The binder, a nanobody, covers a largely hydrophobic surface on an archaeal DUF5679 domain-containing protein. Strands of the target supply nonpolar and aromatic side chains and a stretch of backbone open to hydrogen bonding, and neighbouring loops complete the patch.

Target sequence: MMIGSKSVVEKKQKYTVFTIEECPVCGQKTKREFQTGDYITKDGAKCTKCGNQTRISLIYAETTKPPK

Starting nanobody: QVQLQESGGGLVQPGGSLRLSCAASGLTDSIFTMGWFRQAPGKEREFVAMIDSLIDGTDYADSVKGRFTISRDNGKNTVYLQMDSLKPEDTAVYYCAASSSYVFYIRREEDYDSWGQGTQVTVSS

Computed backbone of the complex, before any changes:
């Protein structure tokens, strides 16, 4: 039994969106998955290195790639 | 290869409203962001508004916040710019732009890789 074509995978690409929280004091960056309500400059978690308030500095997508 | 076509520009009195439209065609599956820029005579082209496709994020230039609203028509690859409470300072050629970048909330002209031909908006008595 033959299964359907695999030539159209690119039309169903999947993405994971990530959020970067950056500490303005020490520059530490923390990557986490995007959550509804995230926007650039929104308060993040306290910095794990220095305790100061982080801010969201970057929101971006990564594609899912098949393993080699 | 993305083509962008603006419409909706014109002449309007101060305090009036206009709605700009931008229709995208071609390889639109690669578009993650659409936005509007404007250029007044003798000035650099400046960011006005943007909307992201995956996260529905929006952003506005400070000069238009509260007066302009960007939106999109799902399934048609069309974005709109509703411009209310128009001022003479809003007079410019308005350009639609699109980006295949995976970064969201992009505001710089160089972050956009496809552009429309522009539509004139004139706010005058």
């Amino acid at each position: 039994m033959m299964i359907g074509s695999k030539s159209v995978v690119e039309k169903k690409q999947k993405y994971t969106v990530f959020t970067i929280e950056e500490c303005p004091v020490c520059g530490q960056k923390t990557k986490r998955e995007f959550q509804t309500g995230d926007y650039i400059t929104k308060d993040g978690a306290k910095c794990t290195k220095c305790g100061n308030q982080t801010r969201i500095s970057l929101i971006y997508a990564e594609t899912t790639k098949p393993p080699k | 290869q993305v083509q962008l076509q603006e419409s909706g520009g014109g002449l309007v009195q101060p305090g009036g409203s206009l709605r700009l439209s931008c229709a995208a065609s071609g390889l639109t599956d690669s578009i993650f962001t659409m936005g509007w820029f404007r250029q007044a005579p003798g000035k650099e082209r400046e960011f006005v508004a943007m909307i992201d496709s995956l996260i529905d994020g929006t952003d506005y230039a400070d000069s238009v916040k509260g007066r302009f609203t960007i939106s999109r028509d799902n399934g048609k690859n069309t974005v709109y710019l509703q411009m209310d409470s128009l001022k003479p300072e809003d007079t410019a050629v308005y350009y639609c732009a699109a980006s295949s970048s995976y970064v969201f909330y992009i505001r710089r002209e160089e972050d956009y890789d496809s552009w429309g031909q522009g539509t004139q908006v004139t706010v005058s008595s």

All structures and outcomes here are computed, not measured, so real binding may differ. Residues are numbered sequentially along each chain, not by an antibody scheme.

In the binder's CDR3 loop, Tyr102 and Phe104 form backbone hydrogen bonds with target Ala61 and Ile59 respectively, Val103 touches target Leu58, and Tyr105 lies against target Tyr39, Ile40 and Ile59. Binder Phe32 in CDR1 and Leu54 and Ile55 in CDR2 add further packing. Each variant is made from the best design so far, called the reference, and compared with it.

## Tyr105 to Leu

Can an aliphatic side chain serve, with binder Tyr105 changed to Leu?

Prediction: The variant ranks far worse. Tyr105 rests on target Tyr39, Ile40 and Ile59, whereas with Leu the binder cannot be placed reliably. Hydrophobicity without a broad ring seems insufficient here.

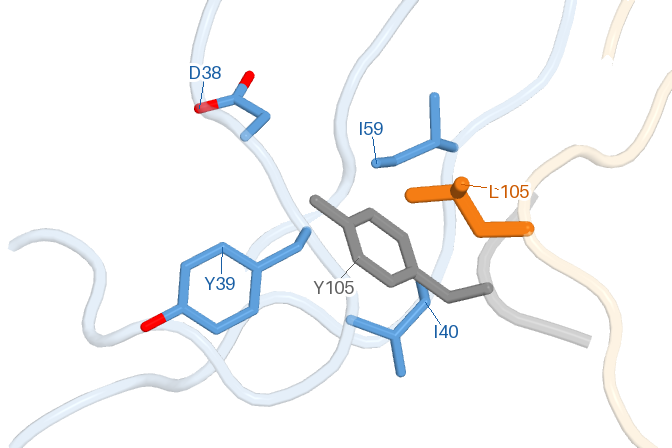
Binder Tyr105 to Leu, with the old side chain gray, the new one orange, and target Asp38, Tyr39, Ile40 and Ile59 blue. Here and below, any dashes link polar atoms that lie close in one sampled model; a bond that most other predictions lack is treated as absent in the text.

## Tyr105 to Ser

What does binder Tyr105 to Ser do?

Prediction: Binding is expected to be much weaker, and no dependable complex emerges. Ser keeps a hydroxyl but is probably too short and polar to cover target Ile40 and Ile59.

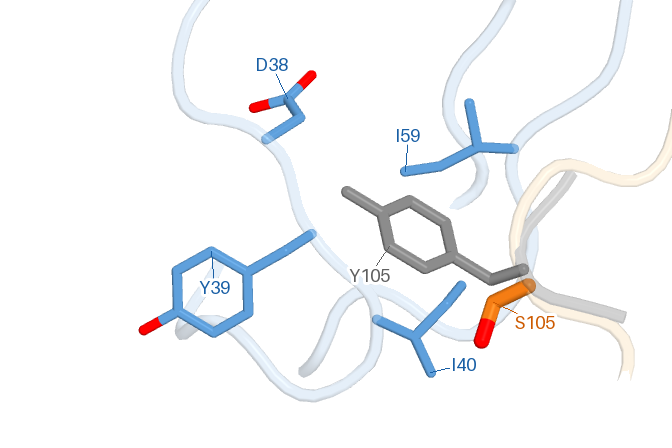
Binder Tyr105 to Ser, overlaid on the reference pose near target Tyr39, Ile40 and Ile59.

## Ile55 to Trp, Tyr105 to His

How does the binder fare with Ile55 to Trp and Tyr105 to His together?

Prediction: It ranks far worse, with no clear placement. Trp may crowd target Val17 and Phe34, which Ile55 touches, and His offers a smaller, more polar ring than Tyr. Either could be responsible.

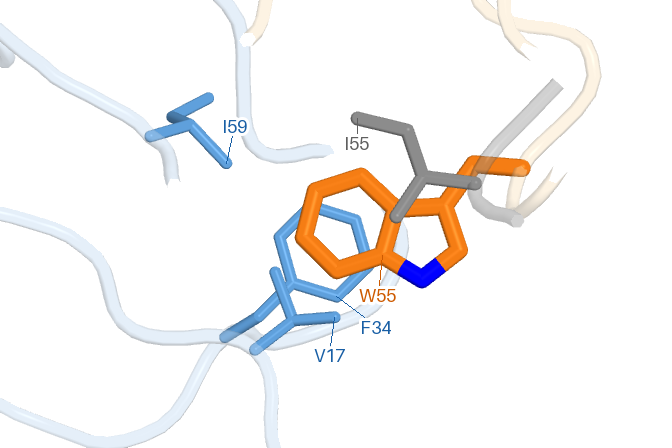
Binder Ile55 to Trp, overlaid on the reference pose near target Val17, Phe34 and Ile59.

## Phe32 to Trp

What follows from enlarging binder Phe32 to Trp?

Prediction: A much worse ranking follows. Phe32 leans on target Tyr15, and with Trp the binder's position becomes uncertain. The double ring may not fit there.

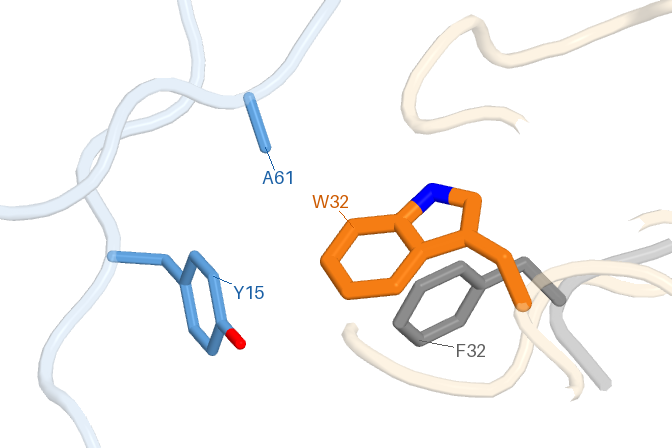
Binder Phe32 to Trp beside target Tyr15 and Ala61.

## Leu54 to Pro

How does binder Leu54 to Pro, in CDR2, compare?

Prediction: It is predicted to bind far more weakly. Leu54 also touches target Tyr15, and the variant finds no settled arrangement. Pro has less reach and restricts the backbone, so it could spoil either packing or loop shape.

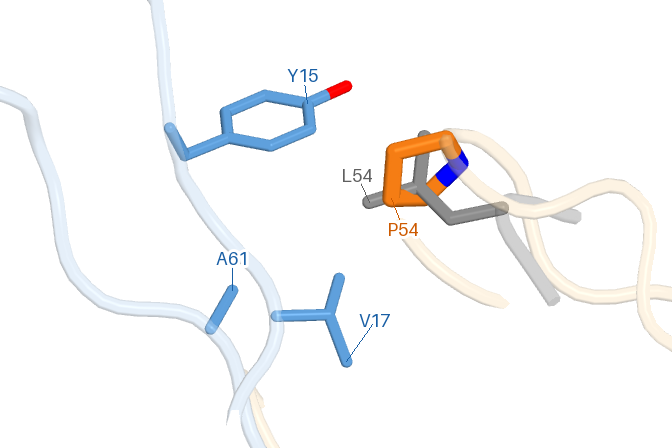
Binder Leu54 to Pro beside target Tyr15, Val17 and Ala61.

## Phe104 to Ile

Does changing binder Phe104 to Ile help or hurt?

Prediction: The variant ranks worse. Phe104 spans target Val17, Ile59, Tyr60 and Ala61. Ile keeps Val17, Ile59 and the backbone hydrogen bond, but loses Tyr60 and Ala61. The binder also shifts, and its Tyr102 leaves target Thr63. The ring's breadth appears to matter.

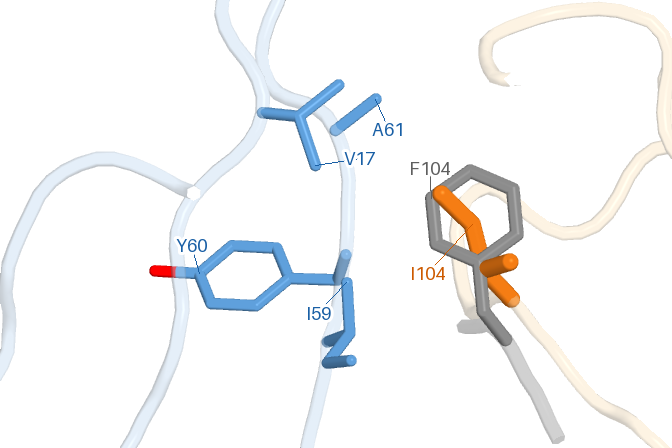
Binder Phe104 to Ile beside target Val17, Ile59, Tyr60 and Ala61.

## Tyr105 to Arg

What if binder Tyr105 to Arg brings a positive charge near target Asp38?

Prediction: The design ranks far worse and has no trustworthy bound position. Any attraction to the Asp apparently cannot make up for the ring's packing on target Tyr39, Ile40 and Ile59.

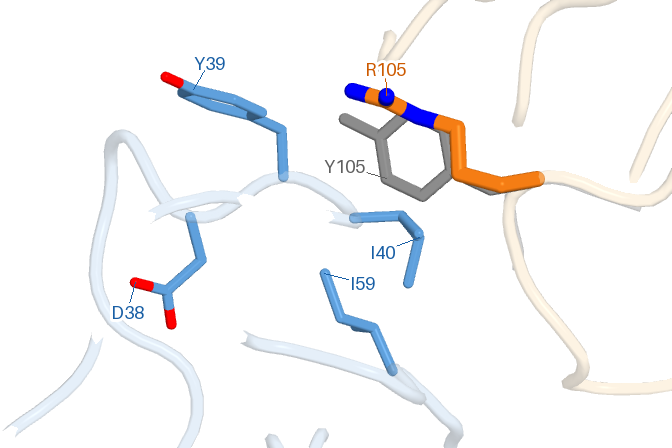
Binder Tyr105 to Arg, overlaid on the reference pose near target Asp38, Tyr39, Ile40 and Ile59.

## Leu54 to Phe, Tyr105 to Ser

What comes of pairing binder Leu54 to Phe with Tyr105 to Ser?

Prediction: Modelled binding is much weaker, and the interface is unresolved. Ser105 does similar harm alone, so this says little about how Phe54 suits target Tyr15.

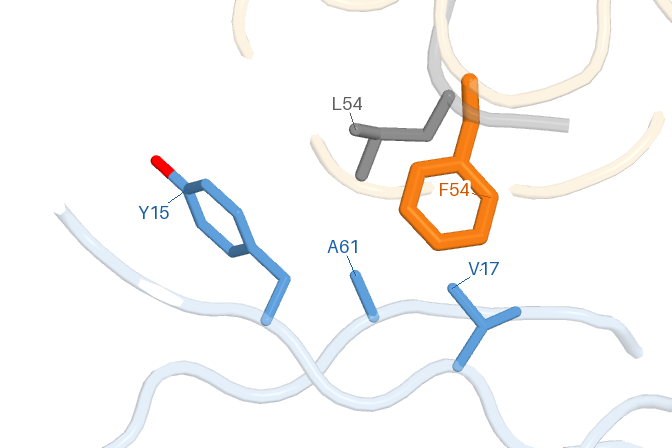
Binder Leu54 to Phe, overlaid on the reference pose near target Tyr15, Val17 and Ala61.

## Phe32 to Leu, Tyr102 to Arg

Where do binder Phe32 to Leu and Tyr102 to Arg leave the design?

Prediction: It ranks far below the reference, without a reliable placement. Both original rings touch target Tyr15, and Tyr102 also meets target Ala61 and Thr63. Lost aromatic packing is a plausible cause, though the two effects cannot be separated.

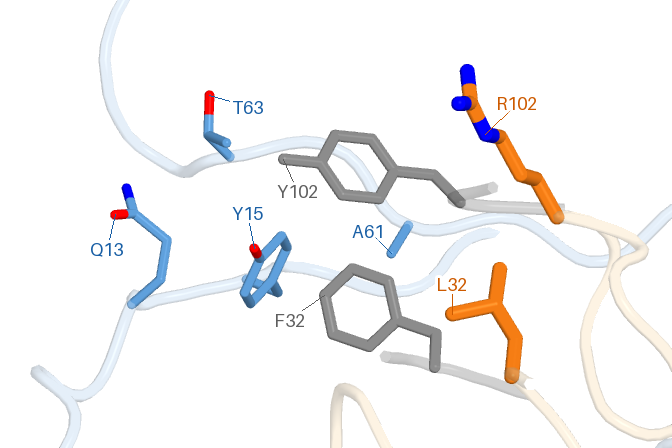
Binder Tyr102 to Arg and Phe32 to Leu beside target Gln13, Tyr15, Ala61 and Thr63.

## Phe32 to Ser, Tyr105 to Phe

How does the binder respond to Phe32 to Ser with Tyr105 to Phe?

Prediction: It ranks better, and both replacements pass into the new reference. Ser32 gives up target Tyr15 and makes no lasting contact, while Phe105 retains target Tyr39, Ile40 and Ile59. A ring without a hydroxyl may suit that nonpolar patch, but neither replacement can be credited alone.

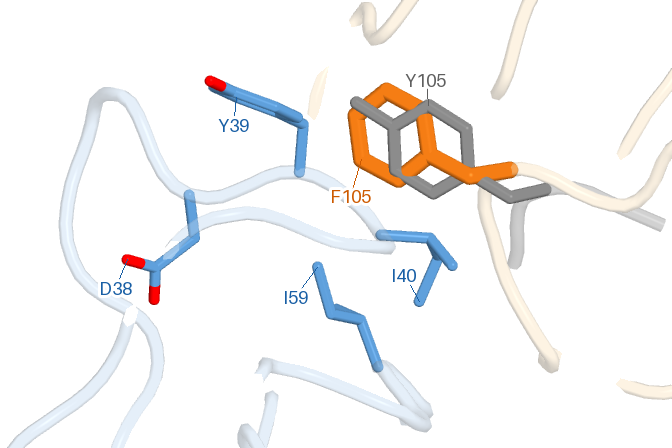
Binder Tyr105 to Phe beside target Asp38, Tyr39, Ile40 and Ile59.

## Phe104 to Ile, Phe105 to Tyr

With Ser32 in place, what do binder Phe104 to Ile and Phe105 to Tyr do?

Prediction: The variant ranks far worse, and its contacts cannot be trusted. Ile104 probably again covers less of the target strand. The earlier Ile104 variant differs only in having Phe32 and still holds a position, which hints that Ser32 is not helpful in every setting.

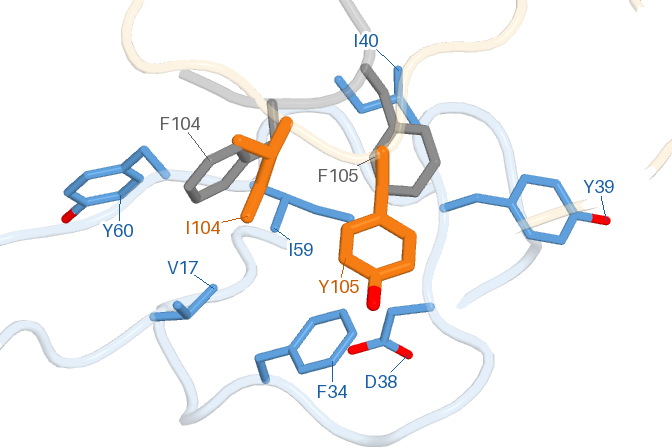
Binder Phe104 to Ile and Phe105 to Tyr beside target Val17, Tyr39, Ile40, Ile59 and Tyr60.

## Tyr102 to Trp

What is the effect of enlarging binder Tyr102 to Trp?

Prediction: The variant is predicted to bind more tightly and becomes the reference. Trp keeps the packing against target Tyr15 and Ala61 and the backbone bond to Ala61, but loses a hydrogen bond that Tyr102 makes to Tyr15 in the preceding reference. It gains no new partner, so the benefit may come from covering the same residues more fully.

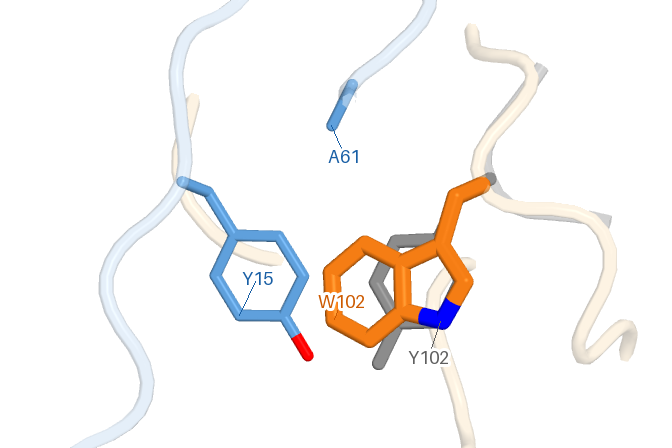
Binder Tyr102 to Trp beside target Tyr15 and Ala61.

## Leu54 to Asp

How does an acidic side chain fare, with binder Leu54 changed to Asp?

Prediction: The ranking is far worse. Asp trades packing on target Tyr15 for a hydrogen bond to it, and the binder moves. That bond probably does not repay the lost nonpolar contact and the cost of drawing a charge out of water.

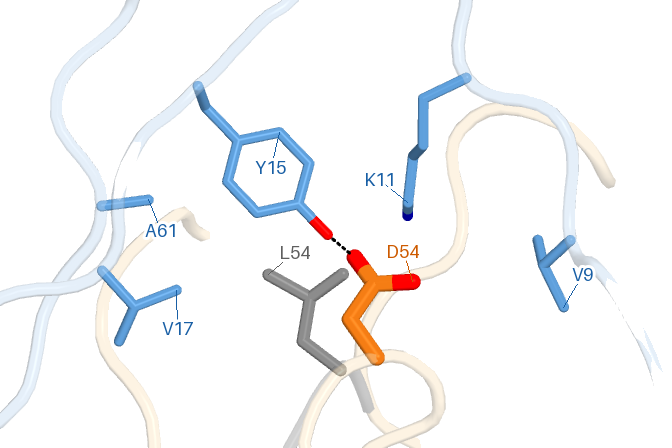
Binder Leu54 to Asp beside target Val9, Lys11, Tyr15, Val17 and Ala61.

## Ile55 to Trp, Phe105 to Leu

What happens when binder Ile55 to Trp accompanies Phe105 to Leu?

Prediction: Much weaker binding is predicted, with no well-defined complex. Leu105 again removes the ring from target Tyr39, Ile40 and Ile59, which could be enough to explain the result. The effect of Trp55 near target Val17 and Phe34 stays unknown.

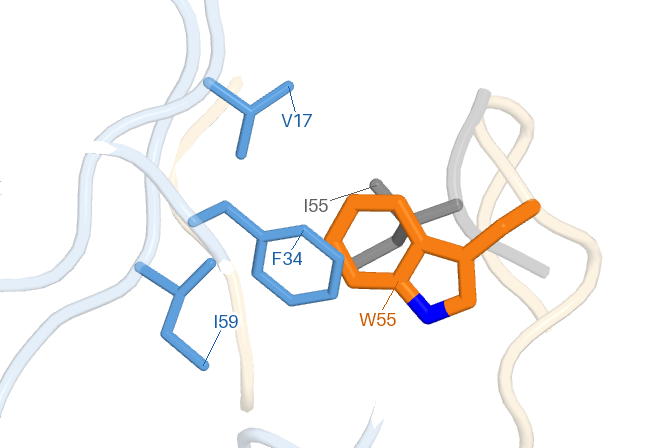
Binder Ile55 to Trp, overlaid on the reference pose near target Val17, Phe34 and Ile59.

## Phe104 to Lys

What does a long, flexible side chain bring in binder Phe104 to Lys?

Prediction: The variant ranks far worse and lacks a convincing fit. Lys would put a charge where the ring meets target Val17, Ile59, Tyr60 and Ala61, likely a poor match for that uncharged surface.

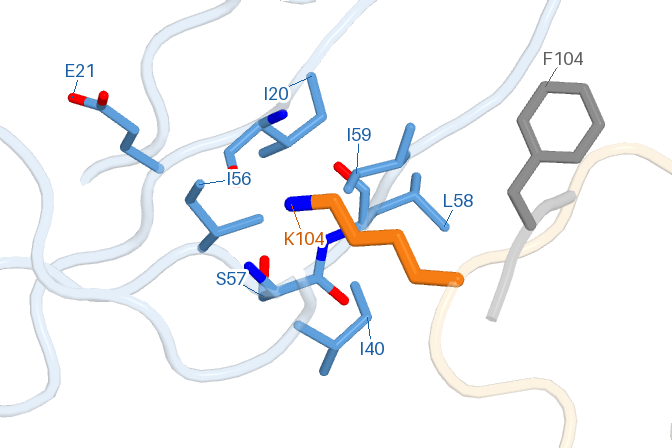
Binder Phe104 to Lys, overlaid on the reference pose with target Ile20, Glu21, Ile40, Leu58 and Ile59.

## Leu54 to Arg

How does a basic side chain compare, with binder Leu54 changed to Arg?

Prediction: Computed binding is far weaker, and the binder's placement is uncertain. Together with Pro and Asp, this suggests that target Tyr15 favors a nonpolar neighbour with the reach of Leu.

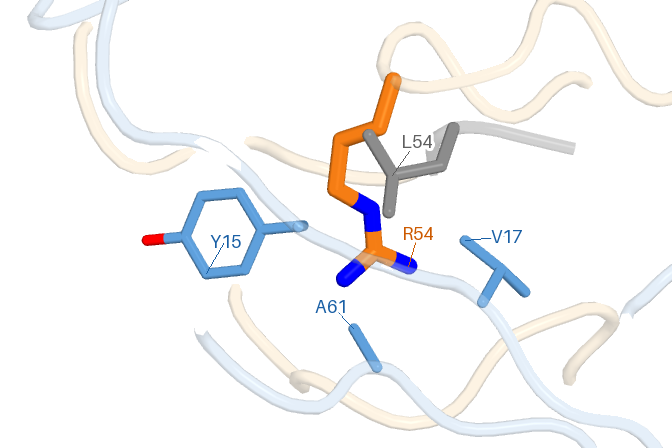
Binder Leu54 to Arg beside target Tyr15, Val17 and Ala61.

## Phe104 to Leu, Phe105 to His

What results from binder Phe104 to Leu with Phe105 to His?

Prediction: The pair ranks far worse and yields no reliable interface. Both Phe rings touch target Ile59, and smaller or more polar substitutes probably cover that region poorly. The share of each replacement is unclear.

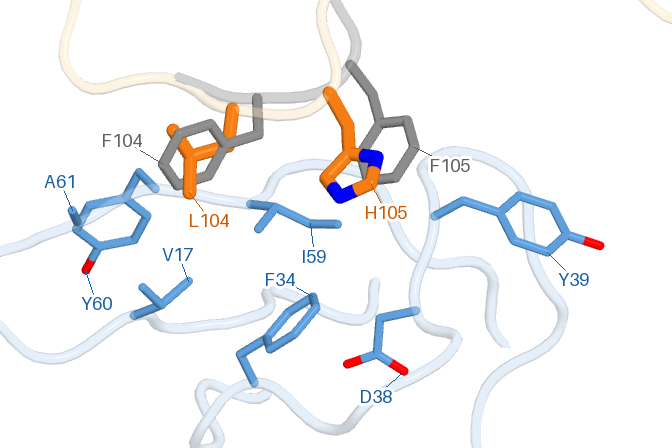
Binder Phe104 to Leu and Phe105 to His beside target Val17, Tyr39, Ile59, Tyr60 and Ala61.

## What the predictions favor

The best design carries Phe32 to Ser, Tyr102 to Trp and Tyr105 to Phe. It ranks better than the starting nanobody, and its interface is predicted with moderate confidence.

Final nanobody: QVQLQESGGGLVQPGGSLRLSCAASGLTDSISTMGWFRQAPGKEREFVAMIDSLIDGTDYADSVKGRFTISRDNGKNTVYLQMDSLKPEDTAVYYCAASSSWVFFIRREEDYDSWGQGTQVTVSS

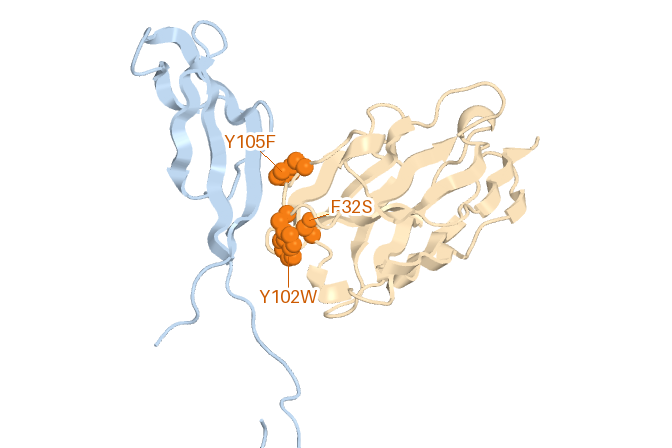
The final complex, with the target pale blue, the binder pale orange, and the changed side chains Ser32, Trp102 and Phe105 as orange spheres.

The predictions favor an aromatic CDR3 whose backbone bonds to target Ile59 and Ala61. Binder position 102 does best with Trp against target Tyr15 and Ala61, and position 104 with Phe across target Val17, Ile59, Tyr60 and Ala61. Position 105 favors a six-membered ring on target Tyr39, Ile40 and Ile59. In CDR2, nonpolar Leu54 covers target Tyr15, and Ile55, never replaced alone, covers target Val17 and Phe34. Binder position 32 can do without a target contact, at least alongside Phe105.

The predictions argue against charge at binder positions 54, 104 and 105, Pro at 54, Trp at 32, and giving up the ring at 104 or 105, even for another hydrophobic side chain.